# Designing an antibody Fv against a protein-glutamate methylesterase

Our target was a protein-glutamate methylesterase from Bacillaceae: MKINKKIICIGTSTGGPRALQTVLTQLPENLPAPIVIVQHMPPTFTKSLANRLDAICEIAVKEAEDGEELQNGVAYIAPGGKHLKVVEAGLRLVANITEEPTVNGHRPSVDVLFHSASLLDPYDKIAVIMTGMGADGAAGLIEMKQRGETHAIAEAEASCIVFGMPRAAVNTGMVDTIVELDQIASHILKYIG

Our starting Fv, numbered sequentially along each chain, was: VH: EVQLVESGGGLVQPDGSLRLSCAVSGYSISGGYEWNWIRQAPGKGLEWVASVFLADVTEYNPSVKGRITISRDDSKNTFYLQMNSLRAEDTAVYYCARNFFDGGRRAADVWGQGTLVTVSS VL: DIQLTQSPSSLSASVGDRVTITCRASQSVSTSRKTELNWYQQKPGKAPKLLIYAASILHSGVPSRFSGSGSGTDFTLTISSLQPEDFATYYCQQLRRLPPTFGQGTKVEIK

Predicted structure:
């Protein structure tokens, strides 16, 4: 019996800090996957966001550091002003922080994160897109669905502060589950096993 | 260097309203700390009232939810407590306080001097 | 809500005494990673002052005669040799669950 490694990838923008709080506080300490997060946010704020979420969640939350191995039960927030990628280094899954140009007008970009996650094999992936303006994450979601096993969740319009990024994700035809914010954590847990 | 100064306290009638201000100096309120109101009724212990993190992540004690709003104005380096439908049990000294972070650990490391709110019939 | 119960509610002590104050939580305030229990000192007419955070970490500038210990539901603040300036009320606080709550306080008075 083989159990694939698991990873949860989350993209947010306008309204994202509240949305992340709602989702992450419902996740158990022993979550059997790392979480990687892009919140469109300037450099001076992502450390504070991570610290606040770490204080209120059962899982650990930190700003991602270049070269660190990702751990189950830990959420990694892309540092503002830089991109977060996930890469395999031997048997380790590692955060890669880069200063490449903006994508979709953003650094960090959800598409950069999702593209890197699409290259992981054999992983069971959960992709989550919540409230935010624009369409960042839609292209990366297509890649994740086409390259491997991905369960895609979008926040429903009724709970979004801005129904932009979730709308763009839904319009790709690649989203499996559309639910309101307060139900996203339970759906993550359902598919993570 | 970092100082918090409350203002706006005073005597108010039942069902009245009052707006408290906490002026922050020596540090920018937009810098990512958690900003709180904590009150203490005369001769009683401490009770947390509300907090704000970033511009719009707010939390309230259930005992005051629906009557009290915390807000902030980064251009004035000030955060506020709007109190409505005031009752005798709201009589207290109101402190503003800043929570710092040490990783995921947090505590109120800077407090104002307090402002007295008295709700009298 | 997590209730914090301090013992004793008050005590009388002399300068030089060892003083121990306990705080018991109705639910655990610890995880495998952290403990969210703080201690504050409050003198009459003054705002509270942070002494100890995360159960045992001494805040900058606080004298080393103050110490904290404990985990889960049971916590202790110790003053190893009571000084004249330590006569005050002491509060524990938890930040593990909303709403954050305080203990009822322990008043330390001169004998």
């Amino acid at each position: 019996m083989k159990i694939n490694k698991k990873i949860i990838c989350i993209g947010t923008s306008t309204g994202g800090p509240r949305a992340l709080q709602t989702v992450l506080t419902q996740l158990p300490e022993n979550l059997p996957a790392p979480i990687v997060i892009v919140q469109h946010m300037p450099p001076t704020f992502t450390k504070s966001l991570a610290n606040r979420l770490d204080a209120i969640c059962e899982i650990a939350v930190k700003e991602a550091e270049d070269g660190e191995e990702l751990q189950n039960g830990v959420a990694y927030i892309a540092p503002g002003g830089k991109h977060l990628k996930v890469v395999e280094a031997g048997l380790r899954l590692v955060a890669n922080i880069t200063e490449e140009p903006t994508v979709n007008g953003h650094r960090p970009s959800v598409d950069v994160l999702f593209h890197s996650a699409s290259l992981l094999d054999p992983y069971d992936k959960i992709a989550v897109i919540m409230t935010g303006m624009g369409a960042d994450g839609a292209a990366g979601l297509i890649e994740m669905k086409q390259r491997g096993e991905t369960h895609a969740i979008a926040e429903a319009e009724a709970s979004c502060i801005v129904f932009g990024m979730p709308r763009a994700a839904v319009n790709t035809g690649m989203v499996d589950t559309i639910v309101e914010l307060d139900q996203i954590a339970s759906h993550i847990l359902k598919y993570i096993g | 260097e970092v100082q918090l100064v409350e203002s706006g306290g005073g005597l108010v009638q039942p069902d009245g309203s009052l707006r408290l201000s906490c002026a922050v100096s020596g540090y920018s309120i937009s810098g990512g700390y958690e900003w709180n109101w904590i009150r203490q009724a005369p001769g009683k212990g401490l009770e947390w009232v509300a907090s704000v993190f970033l511009a719009d992540v707010t939390e309230y004690n259930p005992s005051v939810k629906g009557r009290i709003t915390i807000s902030r104005d980064d251009s004035k380096n000030t955060f506020y407590l709007q109190m409505n439908s005031l009752r005798a049990e709201d009589t207290a000294v109101y402190y503003c306080a800043r929570n710092f972070f040490d990783g995921g650990r947090r505590a109120a490391d800077v407090w104002g001097q307090g402002t007295l709110v008295t709700v009298s019939s | 809500d997590i209730q914090l119960t301090q013992s004793p509610s008050s005590l009388s002590a002399s300068v030089g005494d060892r003083v121990t104050i306990t705080c018991r939580a109705s639910q655990s305030v610890s995880t495998s990673r952290k403990t969210e229990l703080n201690w504050y000192q409050q003198k009459p007419g003054k705002a509270p002052k942070l002494l100890i955070y995360a159960a045992s970490i001494l805040h900058s500038g606080v004298p080393s005669r103050f110490s904290g210990s404990g985990s889960g539901t049971d916590f202790t603040l110790t003053i190893s040799s009571l000084q004249p300036e330590d006569f005050a009320t002491y509060y524990c606080q938890q930040l593990r669950r909303l709403p954050p709550t305080f203990g009822q306080g322990t008043k330390v008075e001169i004998k």

Every structure and binding outcome here was predicted by computer, and none was measured.

## 1. Heavy-chain T58V/E59W and light-chain K34F

Heavy-chain T58 made a backbone hydrogen bond to target R18, while E59 formed a salt bridge with R18 and a hydrogen bond with Q21. Light-chain K34 rested against target A55 and hydrogen-bonded to the backbone of D54 and A55.

When these substitutions were introduced, predicted binding weakened sharply. The mutant could not be placed reliably on the target. Trading polar side chains for hydrophobic ones probably cost hydrogen bonds, though no single substitution could be blamed. The starting design remained our template, the best design so far.

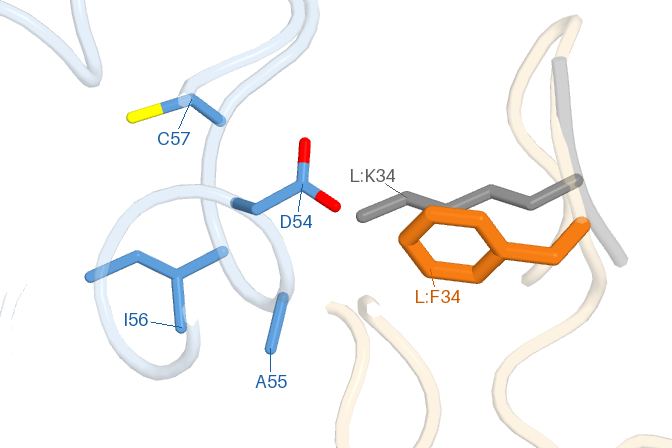
Light-chain K34F beside target D54, A55, I56 and C57, with the old side chain gray, the new one orange and the target blue. In every panel, a dashed line is a polar contact in that particular model; a bond that most other predictions lack is treated as absent in the text.

## 2. Heavy-chain L54K

Heavy-chain L54 lay against P17, in a target helix. As I read the prediction, L54K was a large loss for binding. No dependable binding mode emerged, perhaps because a charged amine was a poor partner for the nonpolar proline ring.

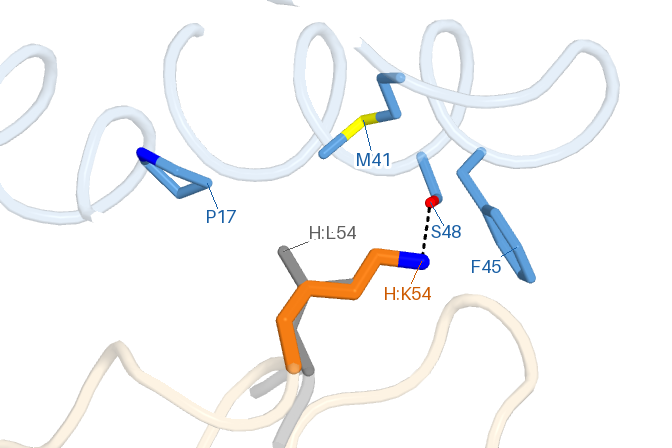
Heavy-chain L54K near target P17, M41, F45 and S48.

## 3. Light-chain R33Y

Light-chain R33 formed a salt bridge with target D54, hydrogen-bonded to the backbone of I59 and touched A60. The R33Y change was predicted to be neutral for binding.

Tyrosine kept only a hydrogen bond to D54, and light-chain K34 lost its bond to the target's A55 backbone. Apparently the salt bridge was dispensable here, but we retained arginine.

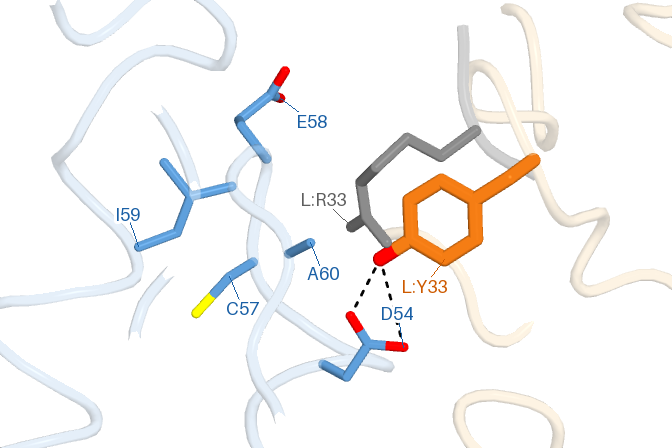
Light-chain R33Y beside the target stretch from D54 to A60.

## 4. Heavy-chain V57I

Heavy-chain V57 only grazed target P17, R18, Q21 and R52. With V57I, predicted binding stayed put. The longer isoleucine settled against P17 and R18, but one extra carbon seemed to add little, and valine stayed.

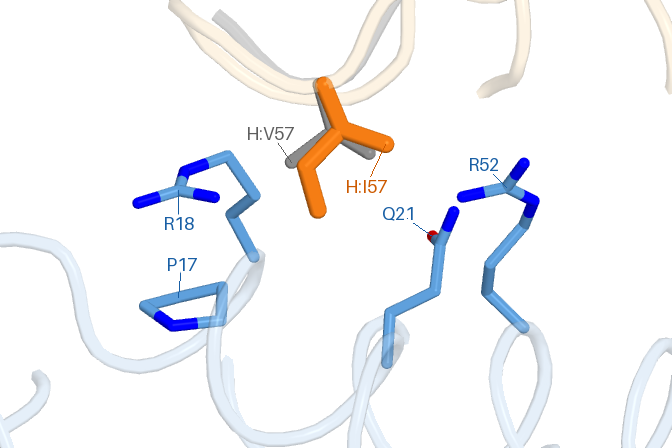
Heavy-chain V57I among target P17, R18, Q21 and R52.

## 5. Heavy-chain G104D

Heavy-chain G104, in CDR-H3, hydrogen-bonded through its backbone to target D54. Once G104D was introduced, predicted binding weakened drastically, and the complex became too uncertain to read. The new carboxylate may have repelled D54, or the loop may have needed glycine's flexibility.

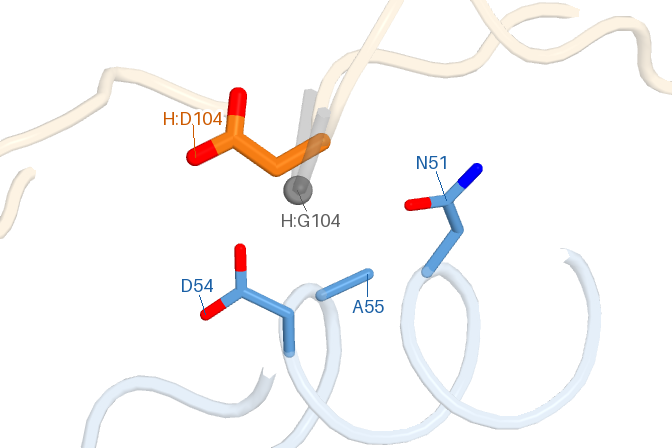
Heavy-chain G104D near target N51, D54 and A55.

## 6. Heavy-chain E59D/R106Q and light-chain L95V

Heavy-chain E59 engaged target R18 and Q21. Heavy-chain R106 leaned on target A55 but sat near the like charge of R52. Light-chain L95 had no consistent contact. The way I saw it, this combination was a predicted gain for binding, and it became the template.

Heavy-chain D59 kept both partners and added a salt bridge to target R52, while Q106 still touched A55. Light-chain V95 stayed clear of the target, and K34 exchanged its packing against A55 for a hydrogen bond to the C57 backbone. A better charge match around R52 was a plausible reason, though the substitutions came together.

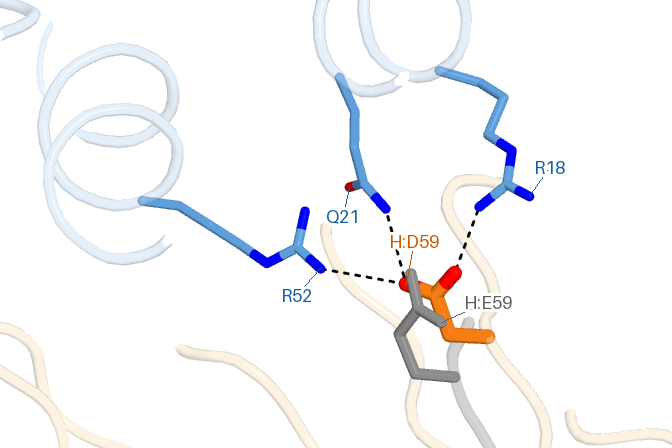
Heavy-chain E59D with target R18, Q21 and R52.

## 7. Light-chain L98S

Light-chain L98 just brushed target Q21. The L98S change made little difference to predicted binding. Serine had no lasting contact, suggesting that leucine had contributed little. The template was unchanged.

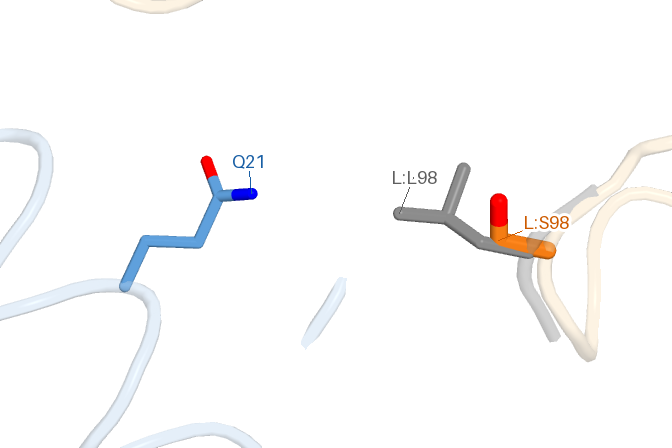
Light-chain L98S near target Q21.

## 8. Heavy-chain G103K

Heavy-chain G103 sat at the fringe of target D54. What happened with G103K was that predicted binding went up, and we carried it forward.

Lysine also made only glancing contact with D54, so the contacts did not explain the gain. Longer-range attraction to that aspartate was one possibility.

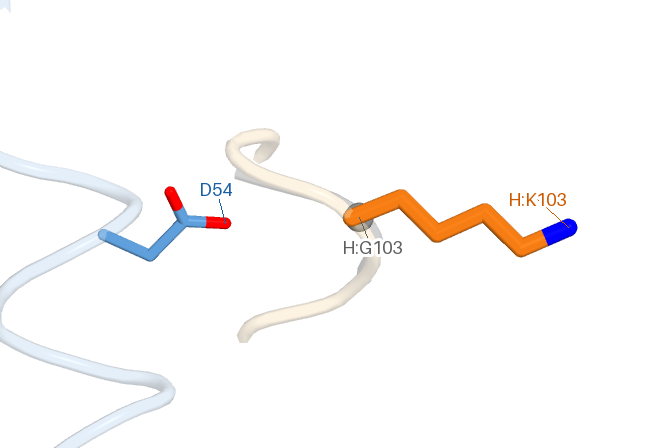
Heavy-chain G103K near target D54.

## 9. Heavy-chain G32I/F53Y/G104E

In the heavy chain, G32 skimmed target S48, F53 nestled against S48, L49 and R52, and G104 made its backbone bond to D54. When all three were replaced, predicted binding fell steeply.

No credible arrangement of the complex was found. An acid at position 104 echoed mutant 5, but added bulk at the other two positions could also have contributed.

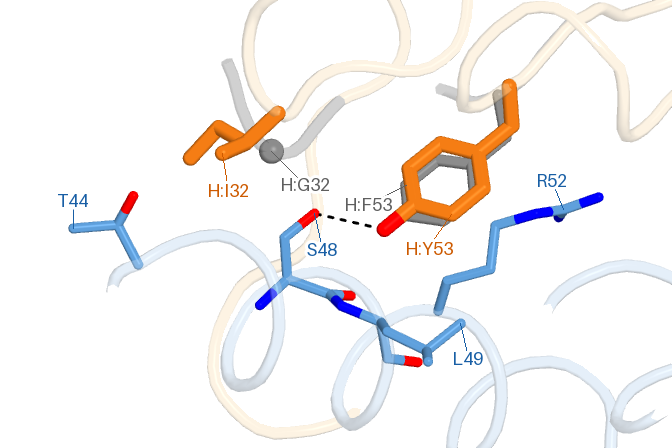
Heavy-chain F53Y and G32I near target T44, S48, L49 and R52.

## 10. Heavy-chain F53Y

Here we had F53Y alone, on the ring that lay against the target helix at S48, L49 and R52. To my eye, the prediction made it a loss for binding, though a smaller one than mutant 9.

Tyrosine still touched target L49 and R52, and it hydrogen-bonded to S48 and to the backbone of S48 and L49. However, light-chain S32 lost a backbone bond to target E29, and light-chain R96 stopped packing against E58. Accommodating the hydroxyl may have shifted the Fv, so new hydrogen bonds did not guarantee a better design.

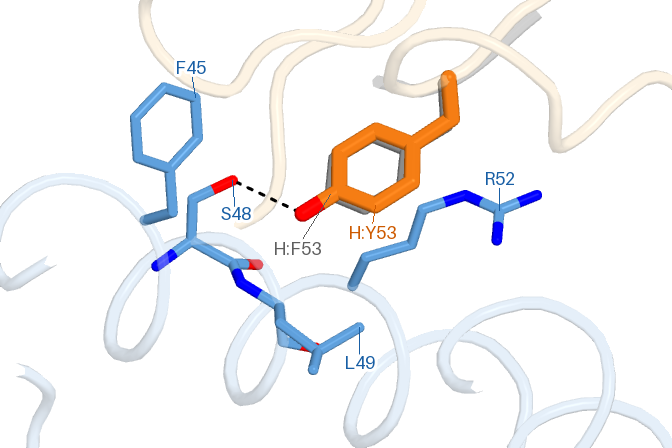
Heavy-chain F53Y against target F45, S48, L49 and R52.

## 11. Heavy-chain G32P

Heavy-chain G32, in CDR-H1, had only a faint contact with target S48. The G32P change hurt predicted binding. That contact remained faint, so I suspected instead that proline constrained a loop that favored glycine.

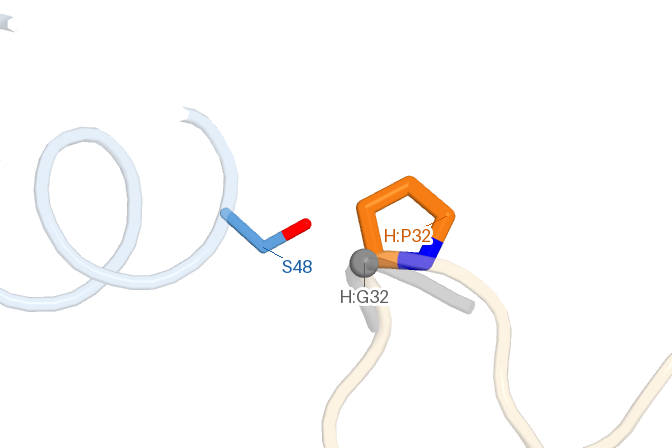
Heavy-chain G32P near target S48.

## 12. Light-chain V95L

This substitution restored the original leucine where light-chain V95 made no regular target contact. With V95L, predicted binding held level. Leucine also stayed off the target, which pointed to the heavy-chain pair as the source of the gain in mutant 6. We kept valine.

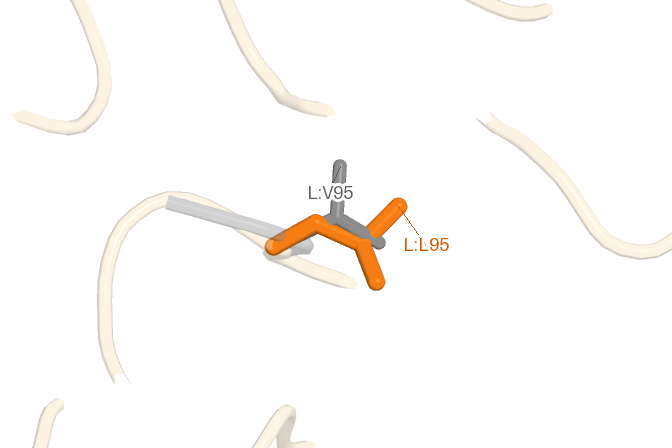
Light-chain V95L, with no target residue close enough to draw.

## 13. Heavy-chain D59S

In this template, heavy-chain D59 hydrogen-bonded to target Q21 and formed a salt bridge with R52. When D59S was introduced, predicted binding weakened greatly. Serine hardly reached either partner. Both acids had served at this position, so negative charge on this arginine-rich surface was probably important.

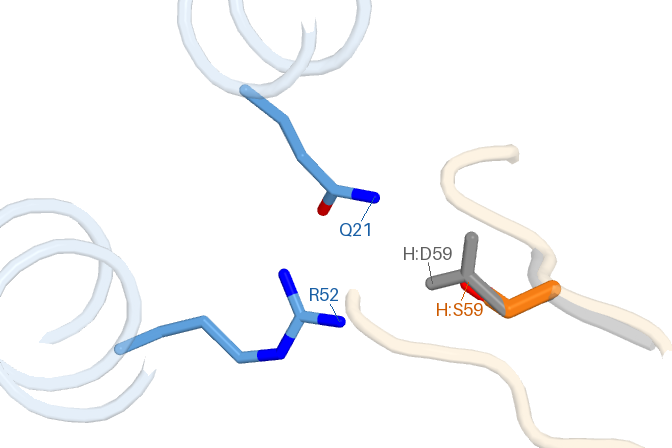
Heavy-chain D59S with target Q21 and R52.

## 14. Light-chain E36D

Light-chain E36 made only marginal contact with target A55. As I saw it, E36D was a predicted gain for binding, and this mutant became the template.

Aspartate remained just as peripheral, but other contacts moved. Light-chain R96 gave up its salt bridge and packing with target E58 and hydrogen-bonded to the I56 backbone, while light-chain K34 lost its bond to C57. The shorter acid may have let the loops settle differently, though the contacts offered no clear explanation.

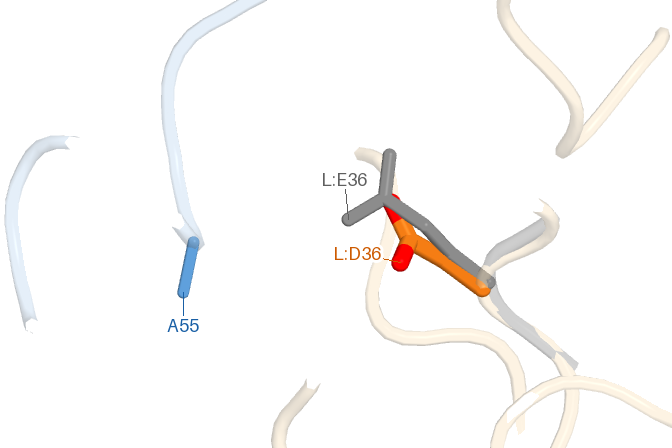
Light-chain E36D near target A55.

## 15. Heavy-chain R105Q

Heavy-chain R105 scarcely touched target A55. The R105Q change was neutral for predicted binding. Glutamine was similarly remote, although light-chain K34 regained its bond to the target's C57 backbone. This charge seemed unimportant, and the template stood.

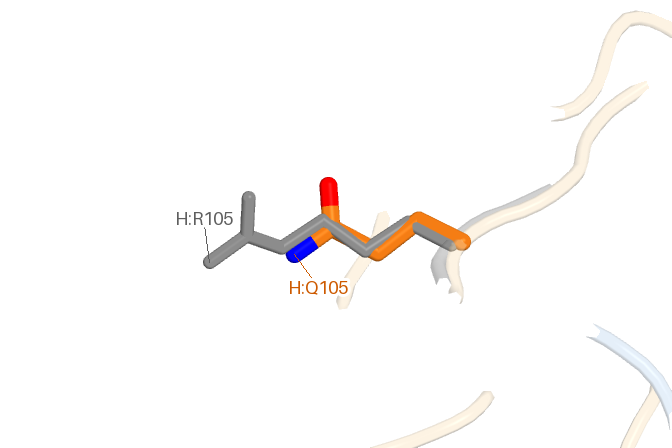
Heavy-chain R105Q, with no target residue near enough to show.

## 16. Heavy-chain V57D and light-chain H59Q/R96Y

Heavy-chain V57 by now rested against target P17 and R18. Light-chain H59 had no persistent contact, and R96 bonded to the target's I56 backbone. With these three substitutions, predicted binding went down.

Heavy-chain D57 formed salt bridges with target R18 and R52 but left P17, and heavy-chain L54 moved from P17 to F45. In the light chain, Y96 hydrogen-bonded to target E58, Q59 stayed away, and K34 lost its bond to the D54 backbone. Uncovering P17 may have outweighed the salt bridges, but no substitution was isolated.

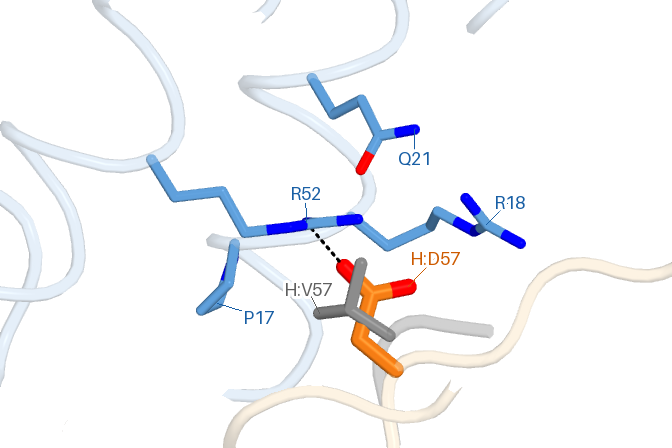
Heavy-chain V57D among target P17, R18, Q21 and R52.

## 17. Heavy-chain L54K

We met L54K again on the current template, where heavy-chain L54 still covered target P17. When lysine was introduced, predicted binding weakened severely.

This time we could see lysine lying against target F45, with heavy-chain A55 taking over at P17. Together with mutant 2, that suggested this nonpolar patch favored an uncharged, hydrophobic partner.

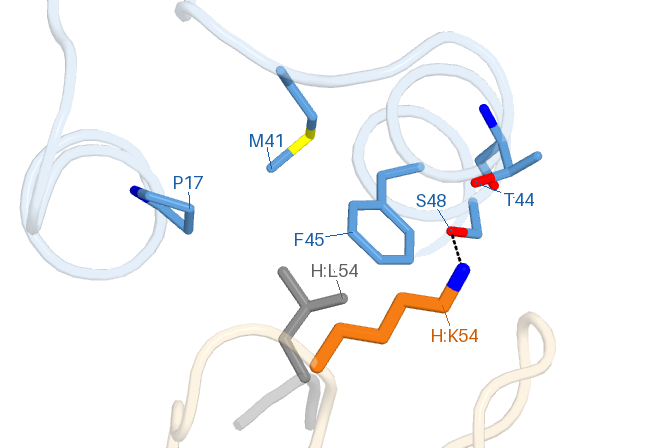
Heavy-chain L54K near target P17, M41, T44, F45 and S48.

## What this target wants

The best design was mutant 14, carrying heavy-chain E59D/G103K/R106Q and light-chain E36D/L95V. Its modelled interface was confident, and it was predicted to bind far better than the starting Fv.

Its sequence was: VH: EVQLVESGGGLVQPDGSLRLSCAVSGYSISGGYEWNWIRQAPGKGLEWVASVFLADVTDYNPSVKGRITISRDDSKNTFYLQMNSLRAEDTAVYYCARNFFDKGRQAADVWGQGTLVTVSS VL: DIQLTQSPSSLSASVGDRVTITCRASQSVSTSRKTDLNWYQQKPGKAPKLLIYAASILHSGVPSRFSGSGSGTDFTLTISSLQPEDFATYYCQQVRRLPPTFGQGTKVEIK

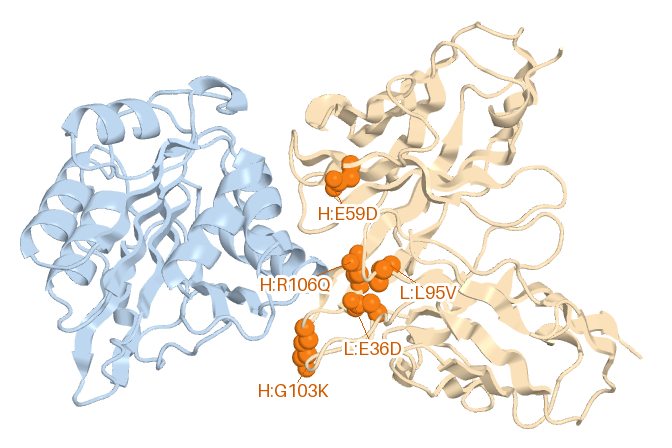
The final complex, with the target pale blue, the binder pale orange and side chains that differ from the start as orange spheres.

The predictions favored a heavy chain that met target R52 with acids, at E34 and D59, and with aromatic rings, at F53 and F101. They favored hydrophobic cover for target P17 from heavy-chain L54 and V57. Near target D54 and A55, they favored heavy-chain glycine at 104, lysine at 103 and, less certainly, neutral glutamine at 106.

In the light chain, S32 hydrogen-bonded to target E29, while R33, K34 and R96 offered hydrogen-bond donors to the target backbone from D54 to I59. Aspartate was preferred to glutamate at light-chain 36, despite little direct contact.

In the heavy chain, the predictions argued against lysine at 54, tyrosine at 53, proline at 32, an acid at 104 and, emphatically, giving up the acid at 59.